Interviewer: The target is the small peptidoglycan-associated lipoprotein from Bacillaceae.

Its sequence: MKSFRFLLLASFMILTVSCSKTKAADDLMLDSSQKQVIFFTDESDYQNEAPYYDAIIELKKEFPDEMKKMKVITAAKAKKYYSTFELKGCPAILVLHQNRITAKVNGDASKDKIIEPLSKALRTGT

The starting minibinder: SEEIIKIILEEYKNMGDKDYELAYKMYKILLKEEKKDPGNKKIKILIQMFKKKLIEGLKKDSEENQ

Backbone model:
Amino acid sequence: MKSFRFLLLASFMILTVSCSKTKAADDLMLDSSQKQVIFFTDESDYQNEAPYYDAIIELKKEFPDEMKKMKVITAAKAKKYYSTFELKGCPAILVLHQNRITAKVNGDASKDKIIEPLSKALRTGT
Amino acid sequence: SEEIIKIILEEYKNMGDKDYELAYKMYKILLKEEKKDPGNKKIKILIQMFKKKLIEGLKKDSEENQ
């Protein structure tokens, strides 16, 4: 009886730790059954994020349904997600599917270095 | 560069909230103009205005997904 209760408590604690990424992202209201693009941008860094916007505009043409669901998070709100998504800061863009990061680009990158991994993640059926 | 700034200001006033592609085109033009005229405070202000409009437009495009 007592060892069974401790096993249940330990299992509960392990489960809560394992869900920390999904719980930290709960206020994003994500649907894990859908591919979710998330873009992190710093509105005060107006000179260094242009390749990400070039990439987003092209990706919206190729993947209009998926990119229409894109969430845009500005720097003040983005800080609480840096640990959750293993980000160094803005800019960053990622794709989530089934509670997994299936593509991530963070920091300095060319347009093509952003489009290539995101296109691959968005093209994949499941 | 003052003439281009005047034209861009008129585009800003006429721009709709969902015109994120136009906002980005103006943003890119202003980044190029800033390189030609570094330290121009009007250009820096305009870059910030258009980046805010670009971000707002991208958010509104996503929020209308129902």

Designer: All structures and binding outcomes here are computed predictions, not laboratory measurements.

Interviewer: The first candidate gives the binder tyrosine in place of Gln48 and lysine in place of Ile55. What happens?

Designer: Gln48 rests against target Tyr46, and Ile55 against target Thr41 and Glu43. With both mutations, predicted binding is far weaker, and no reliable bound structure emerges. Lysine may suit a partly buried site poorly, but either change could be responsible.

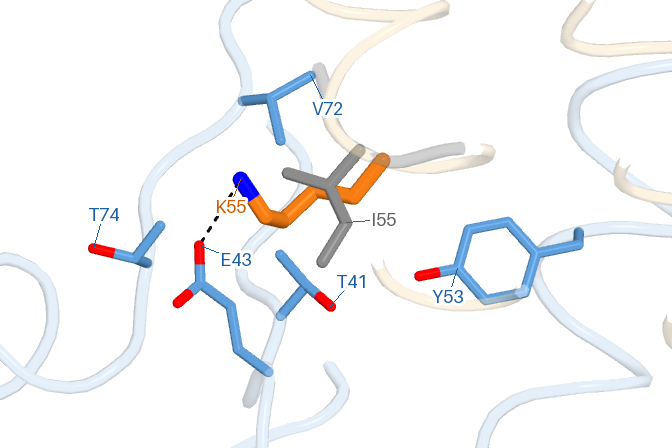
Lysine in place of binder Ile55 near target Thr41, Glu43 and Tyr53, with the old side chain gray, the new one orange and target residues blue. The close-ups each come from a single predicted structure, whose polar contacts are dashed; some don't hold up in repeat predictions, and the text doesn't count them.

Interviewer: What about tryptophan in place of Ser62?

Designer: The serine hydrogen-bonds to the target backbone at Lys68 and Met70. Computed binding goes down. Tryptophan bonds to the backbone of target Lys69 instead and lies along Lys69 to Lys71, which apparently cannot replace the small hydroxyl's close fit.

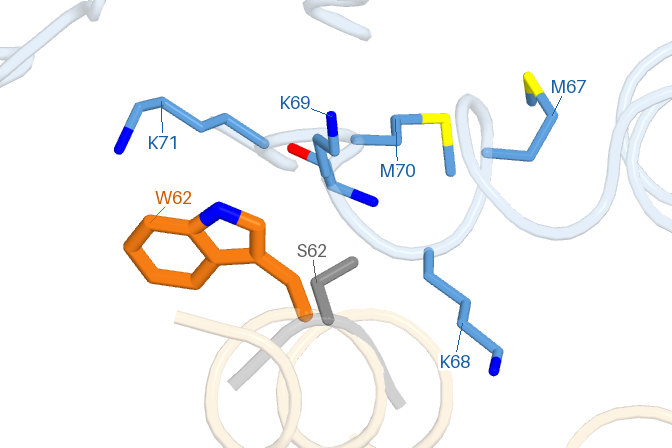
Tryptophan in place of binder Ser62, beside target Met67 through Lys71.

Interviewer: And glutamine in place of Leu31, with tyrosine in place of Glu34?

Designer: Both original residues meet target Gln47, the glutamate through a hydrogen bond. Predicted affinity hardly moves. The glutamine reaches target Asn48 and the backbone of Tyr46, while the new ring also leans on Tyr46, probably an even trade. The starting design remains the current lead.

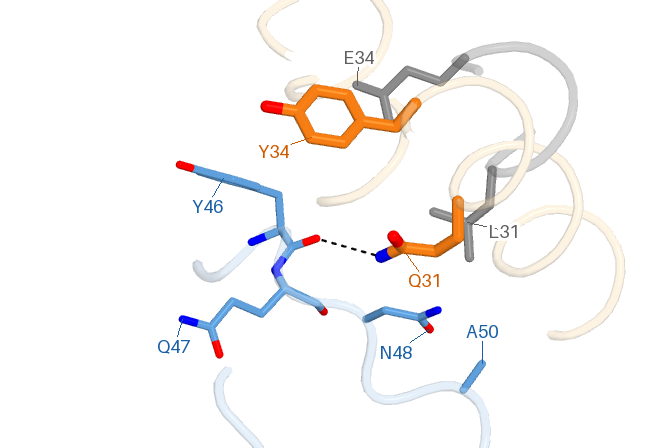
Glutamine and tyrosine in place of binder Leu31 and Glu34, near target Tyr46, Gln47 and Asn48.

Interviewer: How about glutamate in place of Tyr20, valine in place of Tyr27 and tyrosine in place of Asp61?

Designer: Tyr20 touches target Lys60, Tyr27 bonds to the backbone of target Tyr46, and Asp61 forms salt bridges with target Lys60 and Lys68. The predicted effect is strongly negative, leaving the binder's placement uncertain. Removing both a hydrogen bond donor and a paired charge may be too costly.

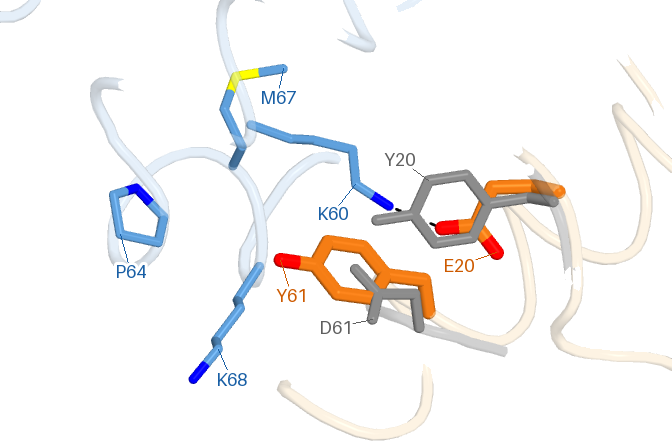
Tyrosine and glutamate in place of binder Asp61 and Tyr20, near target Lys60 and Lys68.

Interviewer: What does phenylalanine in place of Tyr24 do?

Designer: Tyr24, on the binder's second helix, sits against target Tyr53, Asp54 and Ile57, hydrogen-bonding to the aspartate. Predicted affinity increases, and this becomes the current lead. Phenylalanine keeps those neighbours and adds target Ala50, although binder Lys28 loses its salt bridge to target Asp54. This largely nonpolar patch seems to prefer a side chain without the hydroxyl.

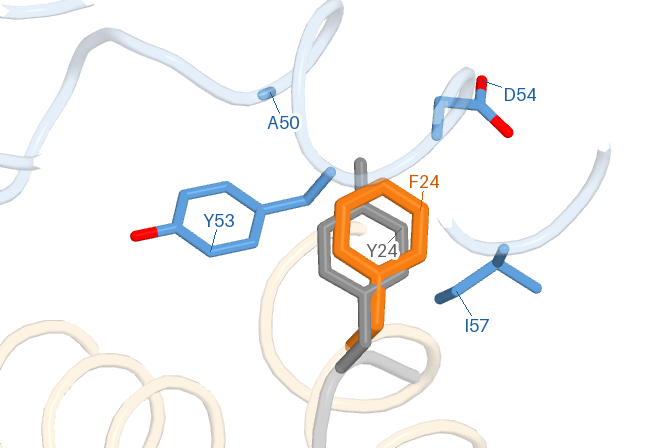
Phenylalanine in place of binder Tyr24, among target Ala50, Tyr53, Asp54 and Ile57.

Interviewer: From there, what about leucine in place of Phe24 and phenylalanine in place of Glu34?

Designer: Phe24 covers that patch, while Glu34 bonds to target Gln47. Computed binding stays about level, so neither mutation is kept. Leucine loses target Ile57, and the new ring meets target Tyr46. Position 24 may not need to be aromatic.

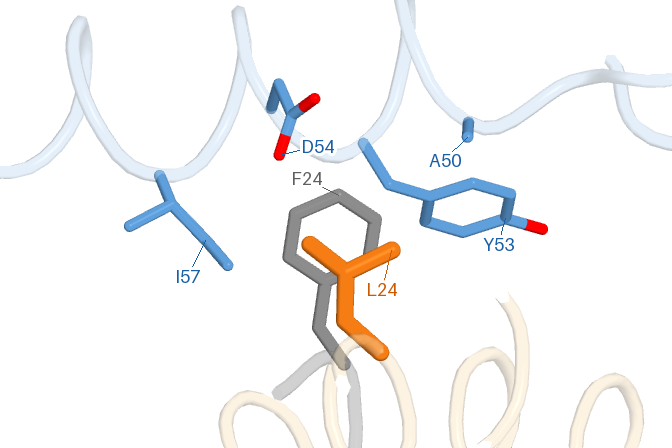
Leucine in place of binder Phe24, with target Ala50, Tyr53, Asp54 and Ile57.

Interviewer: Take phenylalanine in place of Tyr20, valine in place of Tyr27 and serine in place of Ile55.

Designer: Tyr20 lies on target Ile57 and Lys60, Tyr27 bonds to the target backbone at Tyr46 and Asn48, and Ile55 covers target Thr41, Glu43 and Tyr53. Computed binding goes down sharply, with no dependable complex to inspect. Lost hydrogen bonds and reduced nonpolar bulk are both plausible causes.

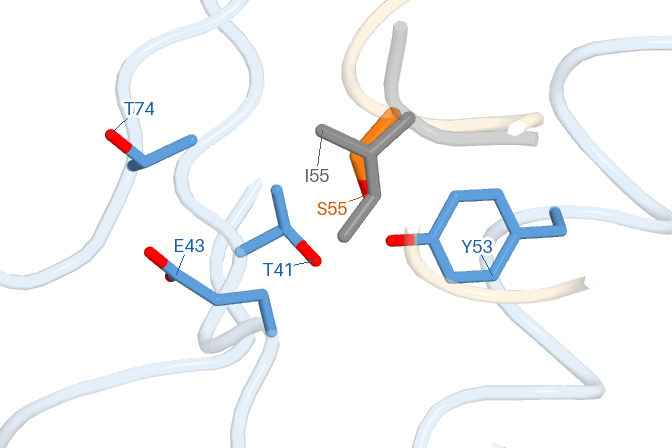
Serine in place of binder Ile55, laid onto the earlier design's pose near target Thr41, Glu43 and Tyr53.

Interviewer: And glutamine in place of Asn65, with asparagine in place of Gln66?

Designer: At the binder's tail, Asn65 touches target Lys68 and Gln66 has no lasting partner. The predicted effect is neutral, and the current lead stands. Glutamine keeps the contact, while asparagine only grazes target Lys68 and Lys69. Such similar amides probably change little here.

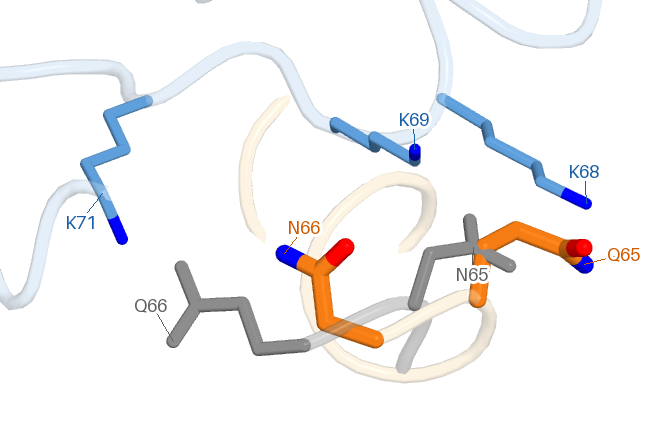
Glutamine and asparagine in place of binder Asn65 and Gln66, near target Lys68 and Lys69.

Interviewer: What comes of tryptophan in place of Lys51, with methionine in place of both Leu58 and Lys59?

Designer: On the third helix, Lys51 bonds to the target backbone at Asp42 and Asp45 and pairs with target Glu49. Leu58 meets target Tyr53 and Lys60, and Lys59 meets target Val72. Predicted binding is weaker. Tryptophan hydrogen-bonds to target Tyr53 and both methionines find nonpolar contacts, but the acidic loop loses its positive partner, a likely cost.

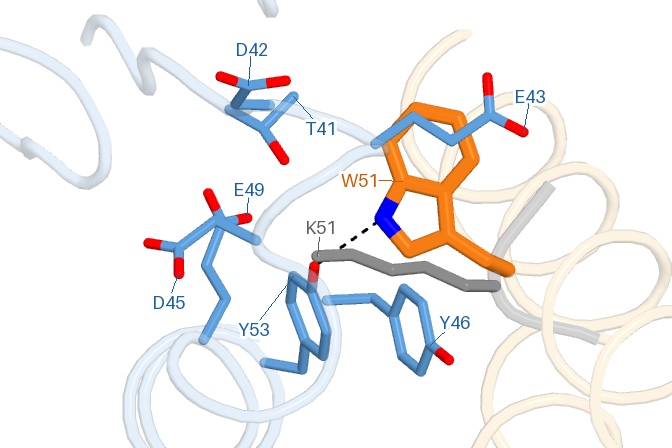
Tryptophan in place of binder Lys51, near target Asp42, Asp45, Glu49 and Tyr53.

Interviewer: What about glutamate in place of Lys59 alone?

Designer: The lysine lies against target Val72. Predicted affinity is essentially unchanged, so lysine stays. Glutamate touches the same valine, suggesting that charge matters little to this contact.

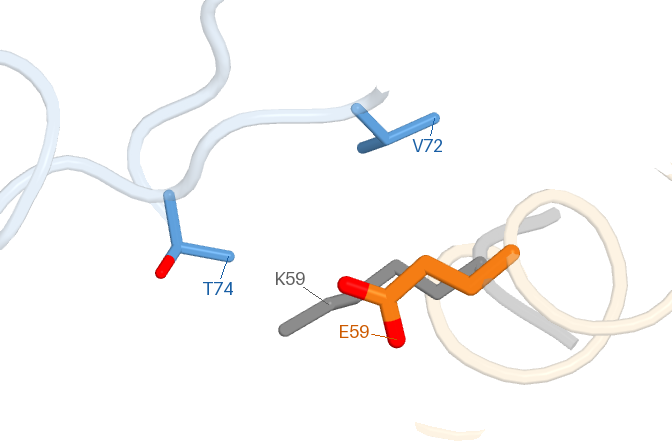
Glutamate in place of binder Lys59, beside target Val72 and Thr74.

Interviewer: How do phenylalanine in place of Ile47 and lysine in place of Ser62 fare?

Designer: Ile47 contacts target Tyr46, and Ser62 bonds to the backbone of target Met70. The pair is predicted to diminish binding. Phenylalanine still meets the tyrosine, but lysine gives up the hydrogen bond and brings its positive charge near target Lys71. Repulsion may contribute, though the mutations are not separated.

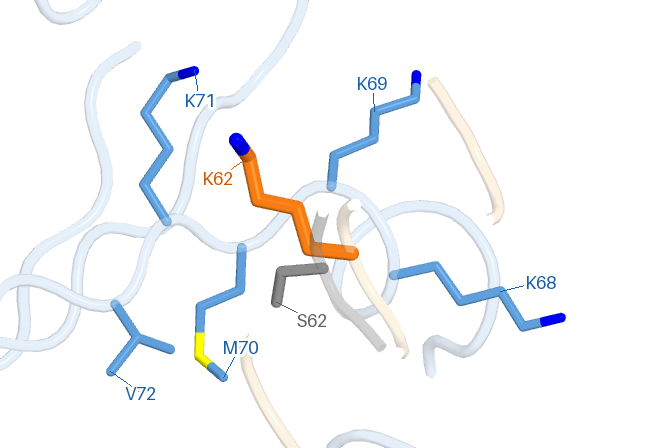
Lysine in place of binder Ser62, near target Lys69, Met70 and Lys71.

Interviewer: Consider alanine in place of Glu21, methionine in place of Phe24 and phenylalanine in place of Asn65.

Designer: Glu21 touches target Ile57 and forms a salt bridge with target Lys61. Phe24 covers the nonpolar patch, and Asn65 meets target Lys68. Predicted affinity decreases greatly. Alanine makes no lasting contact, methionine retains most of the patch, and phenylalanine lies on target Lys68 and Lys69. The missing salt bridge is one suspect.

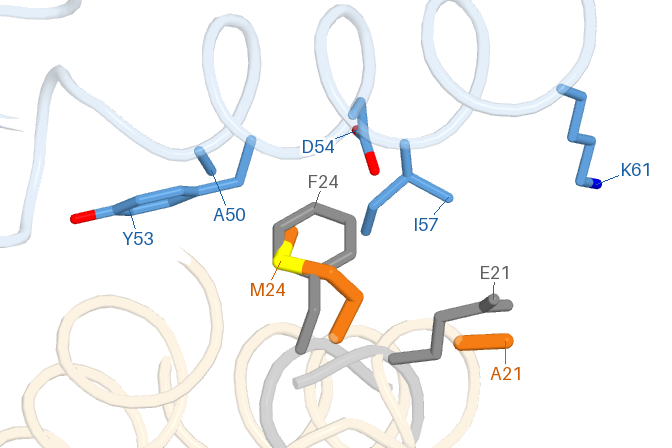
Methionine and alanine in place of binder Phe24 and Glu21, near target Tyr53, Ile57 and Lys61.

Interviewer: And alanine in place of Leu58, with histidine in place of Asp61?

Designer: Leu58 presses against target Tyr53 and Lys60, and Asp61 pairs with that same lysine. Predicted binding is much weaker, and the binder cannot be placed with confidence. Shrinking the leucine while removing the negative charge probably undermines this part of the interface.

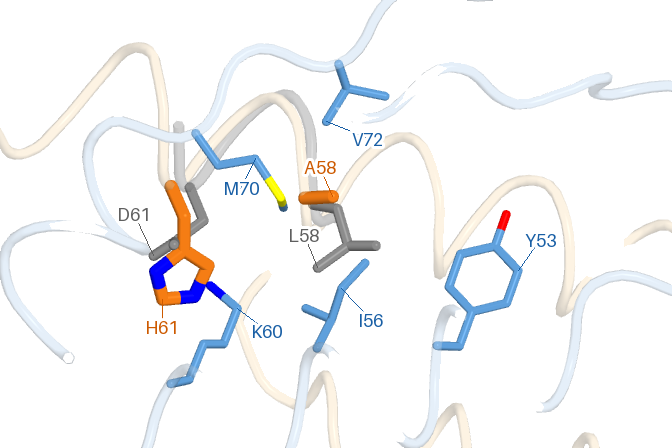
Alanine and histidine in place of binder Leu58 and Asp61, near target Tyr53, Ile56 and Lys60.

Interviewer: What does aspartate in place of Tyr27 do?

Designer: Besides its backbone hydrogen bonds, Tyr27 rests on target Tyr46 and Ala50. This mutation alone has a strongly negative predicted effect. Aspartate finds no steady partner, and binder Gln48 slips off target Tyr46. Aspartate is probably too short, and its charge ill suited to an acidic loop. Both candidates with valine here also lacked tyrosine's reach.

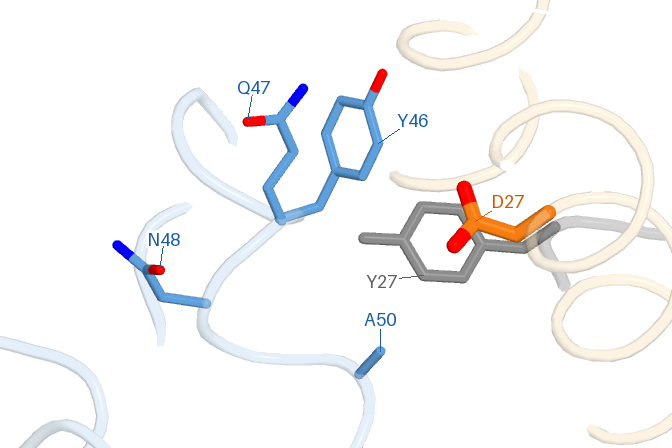
Aspartate in place of binder Tyr27, near target Tyr46, Asn48 and Ala50.

Interviewer: How about tryptophan in place of Glu21, asparagine in place of Ile47 and histidine in place of Lys59?

Designer: Glu21 engages target Ile57 and Lys61, Ile47 target Tyr46, and Lys59 target Val72. Computed binding goes down steeply. Asparagine and histidine keep their predecessors' partners, but tryptophan merely brushes the isoleucine. The salt bridge to target Lys61 is missing again, which suggests it matters without isolating it.

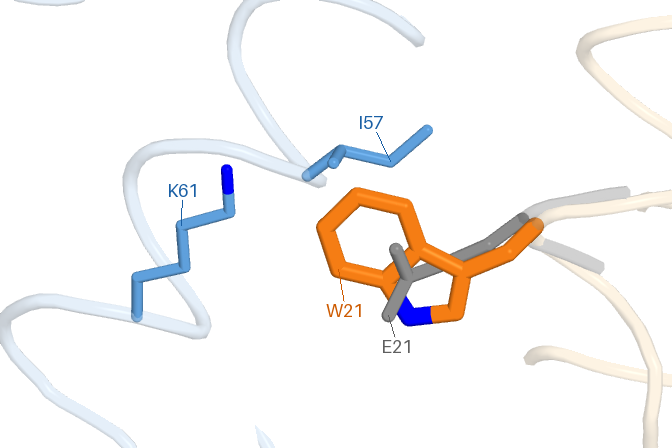
Tryptophan in place of binder Glu21, beside target Ile57 and Lys61.

Interviewer: What about methionine in place of Phe24, glutamate in place of Lys32 and asparagine in place of Lys52?

Designer: Phe24 occupies the patch around target Tyr53, and neither lysine has a steady target contact. Computed binding goes up, so all three mutations enter the current lead. Methionine covers the same patch, Glu32 makes no steady contact, and Asn52 skims target Glu43. Binder Lys28 regains its bridge to target Asp54, while binder Glu34 and Gln48 gain hydrogen bonds to target Tyr46 and the Glu43 backbone, respectively.

Shedding positive charge may suit this acidic region. Methionine also appears in a much poorer candidate, so it cannot take the credit alone.

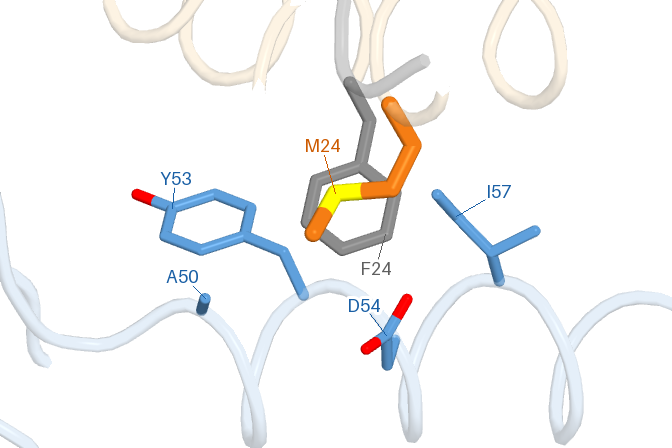
Methionine in place of binder Phe24, among target Ala50, Tyr53, Asp54 and Ile57.

Interviewer: And alanine in place of Ile47, with glutamate in place of Lys59?

Designer: The outgoing residues touch target Tyr46 and Val72, respectively. This candidate is predicted to boost binding and becomes the current lead. Both contacts persist, and binder Tyr27 and Glu34 now settle against target Tyr46. Since glutamate alone is neutral in an earlier lead, room freed by alanine is the likelier explanation.

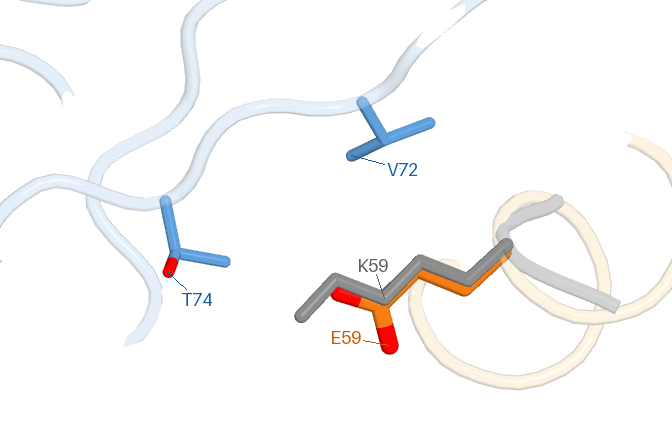
Glutamate in place of binder Lys59, near target Val72 and Thr74.

Interviewer: What happens with valine in place of Ala47?

Designer: The alanine sits against target Tyr46. Predicted affinity decreases. Valine touches it too, but binder Tyr27 no longer rests on that tyrosine or bonds to target Asn48, and binder Glu34 loses its bond to target Tyr46. Even a modest branched side chain seems to crowd its neighbours.

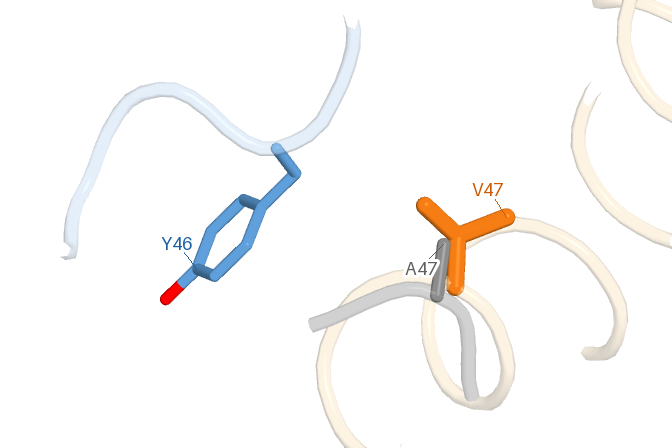
Valine in place of binder Ala47, beside target Tyr46.

Interviewer: How about leucine in place of Glu34 and valine in place of Lys44?

Designer: Glu34 hydrogen-bonds to target Tyr46 and Gln47, and Lys44 lies on the same tyrosine. Computed binding holds steady, so neither is adopted. Both new side chains touch target Tyr46, and nonpolar contact may offset the lost bonds.

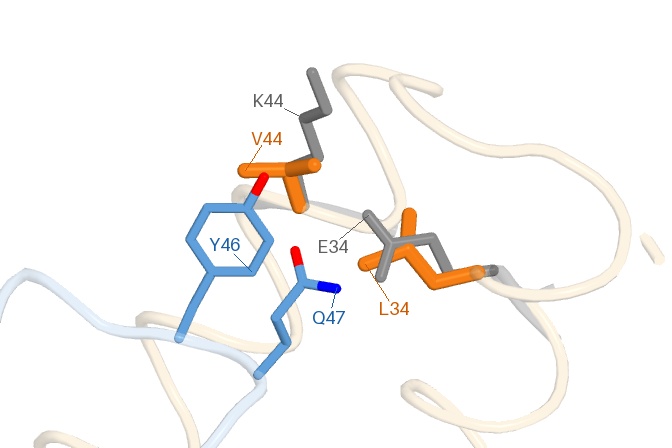
Leucine and valine in place of binder Glu34 and Lys44, near target Tyr46 and Gln47.

Interviewer: Which design comes out best overall?

Designer: The one carrying Met24, Glu32, Ala47, Asn52 and Glu59, whose predicted binding is far stronger than the starting design's.

Its sequence: SEEIIKIILEEYKNMGDKDYELAMKMYKILLEEEKKDPGNKKIKILAQMFKNKLIEGLEKDSEENQ

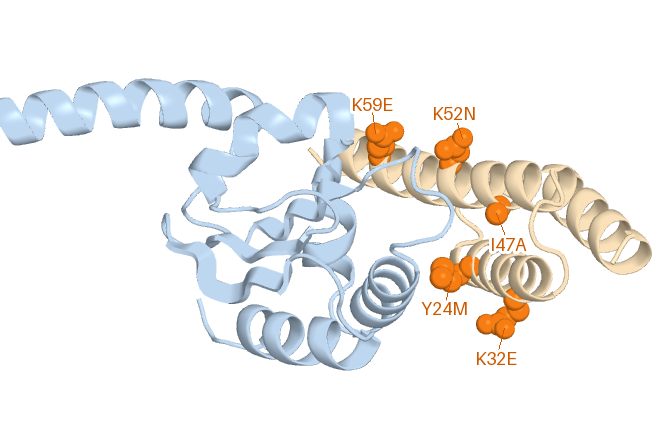
The whole final complex, with the target pale blue, the binder pale orange and side chains that differ from the start as orange spheres.

Interviewer: So what does this target want from a binder?

Designer: The predictions favor a nonpolar side chain at binder position 24 against target Ala50, Tyr53 and Ile57. Around target Tyr46, they favor tyrosine at binder position 27 to reach the backbone, and a small alanine at 47. Serine suits position 62, where it bonds to the backbone of target Met70.

Evidence from combined mutations is less certain, but supports nonpolar bulk at binder Ile55 and Leu58, along with matched charges: binder Glu21, Lys51 and Asp61 facing target Lys61, Glu49 and Lys60, respectively. Binder positions 34 and 59 look tolerant. The predictions argue against shortening binder Tyr27, crowding positions 47 and 62, or giving up those salt bridges.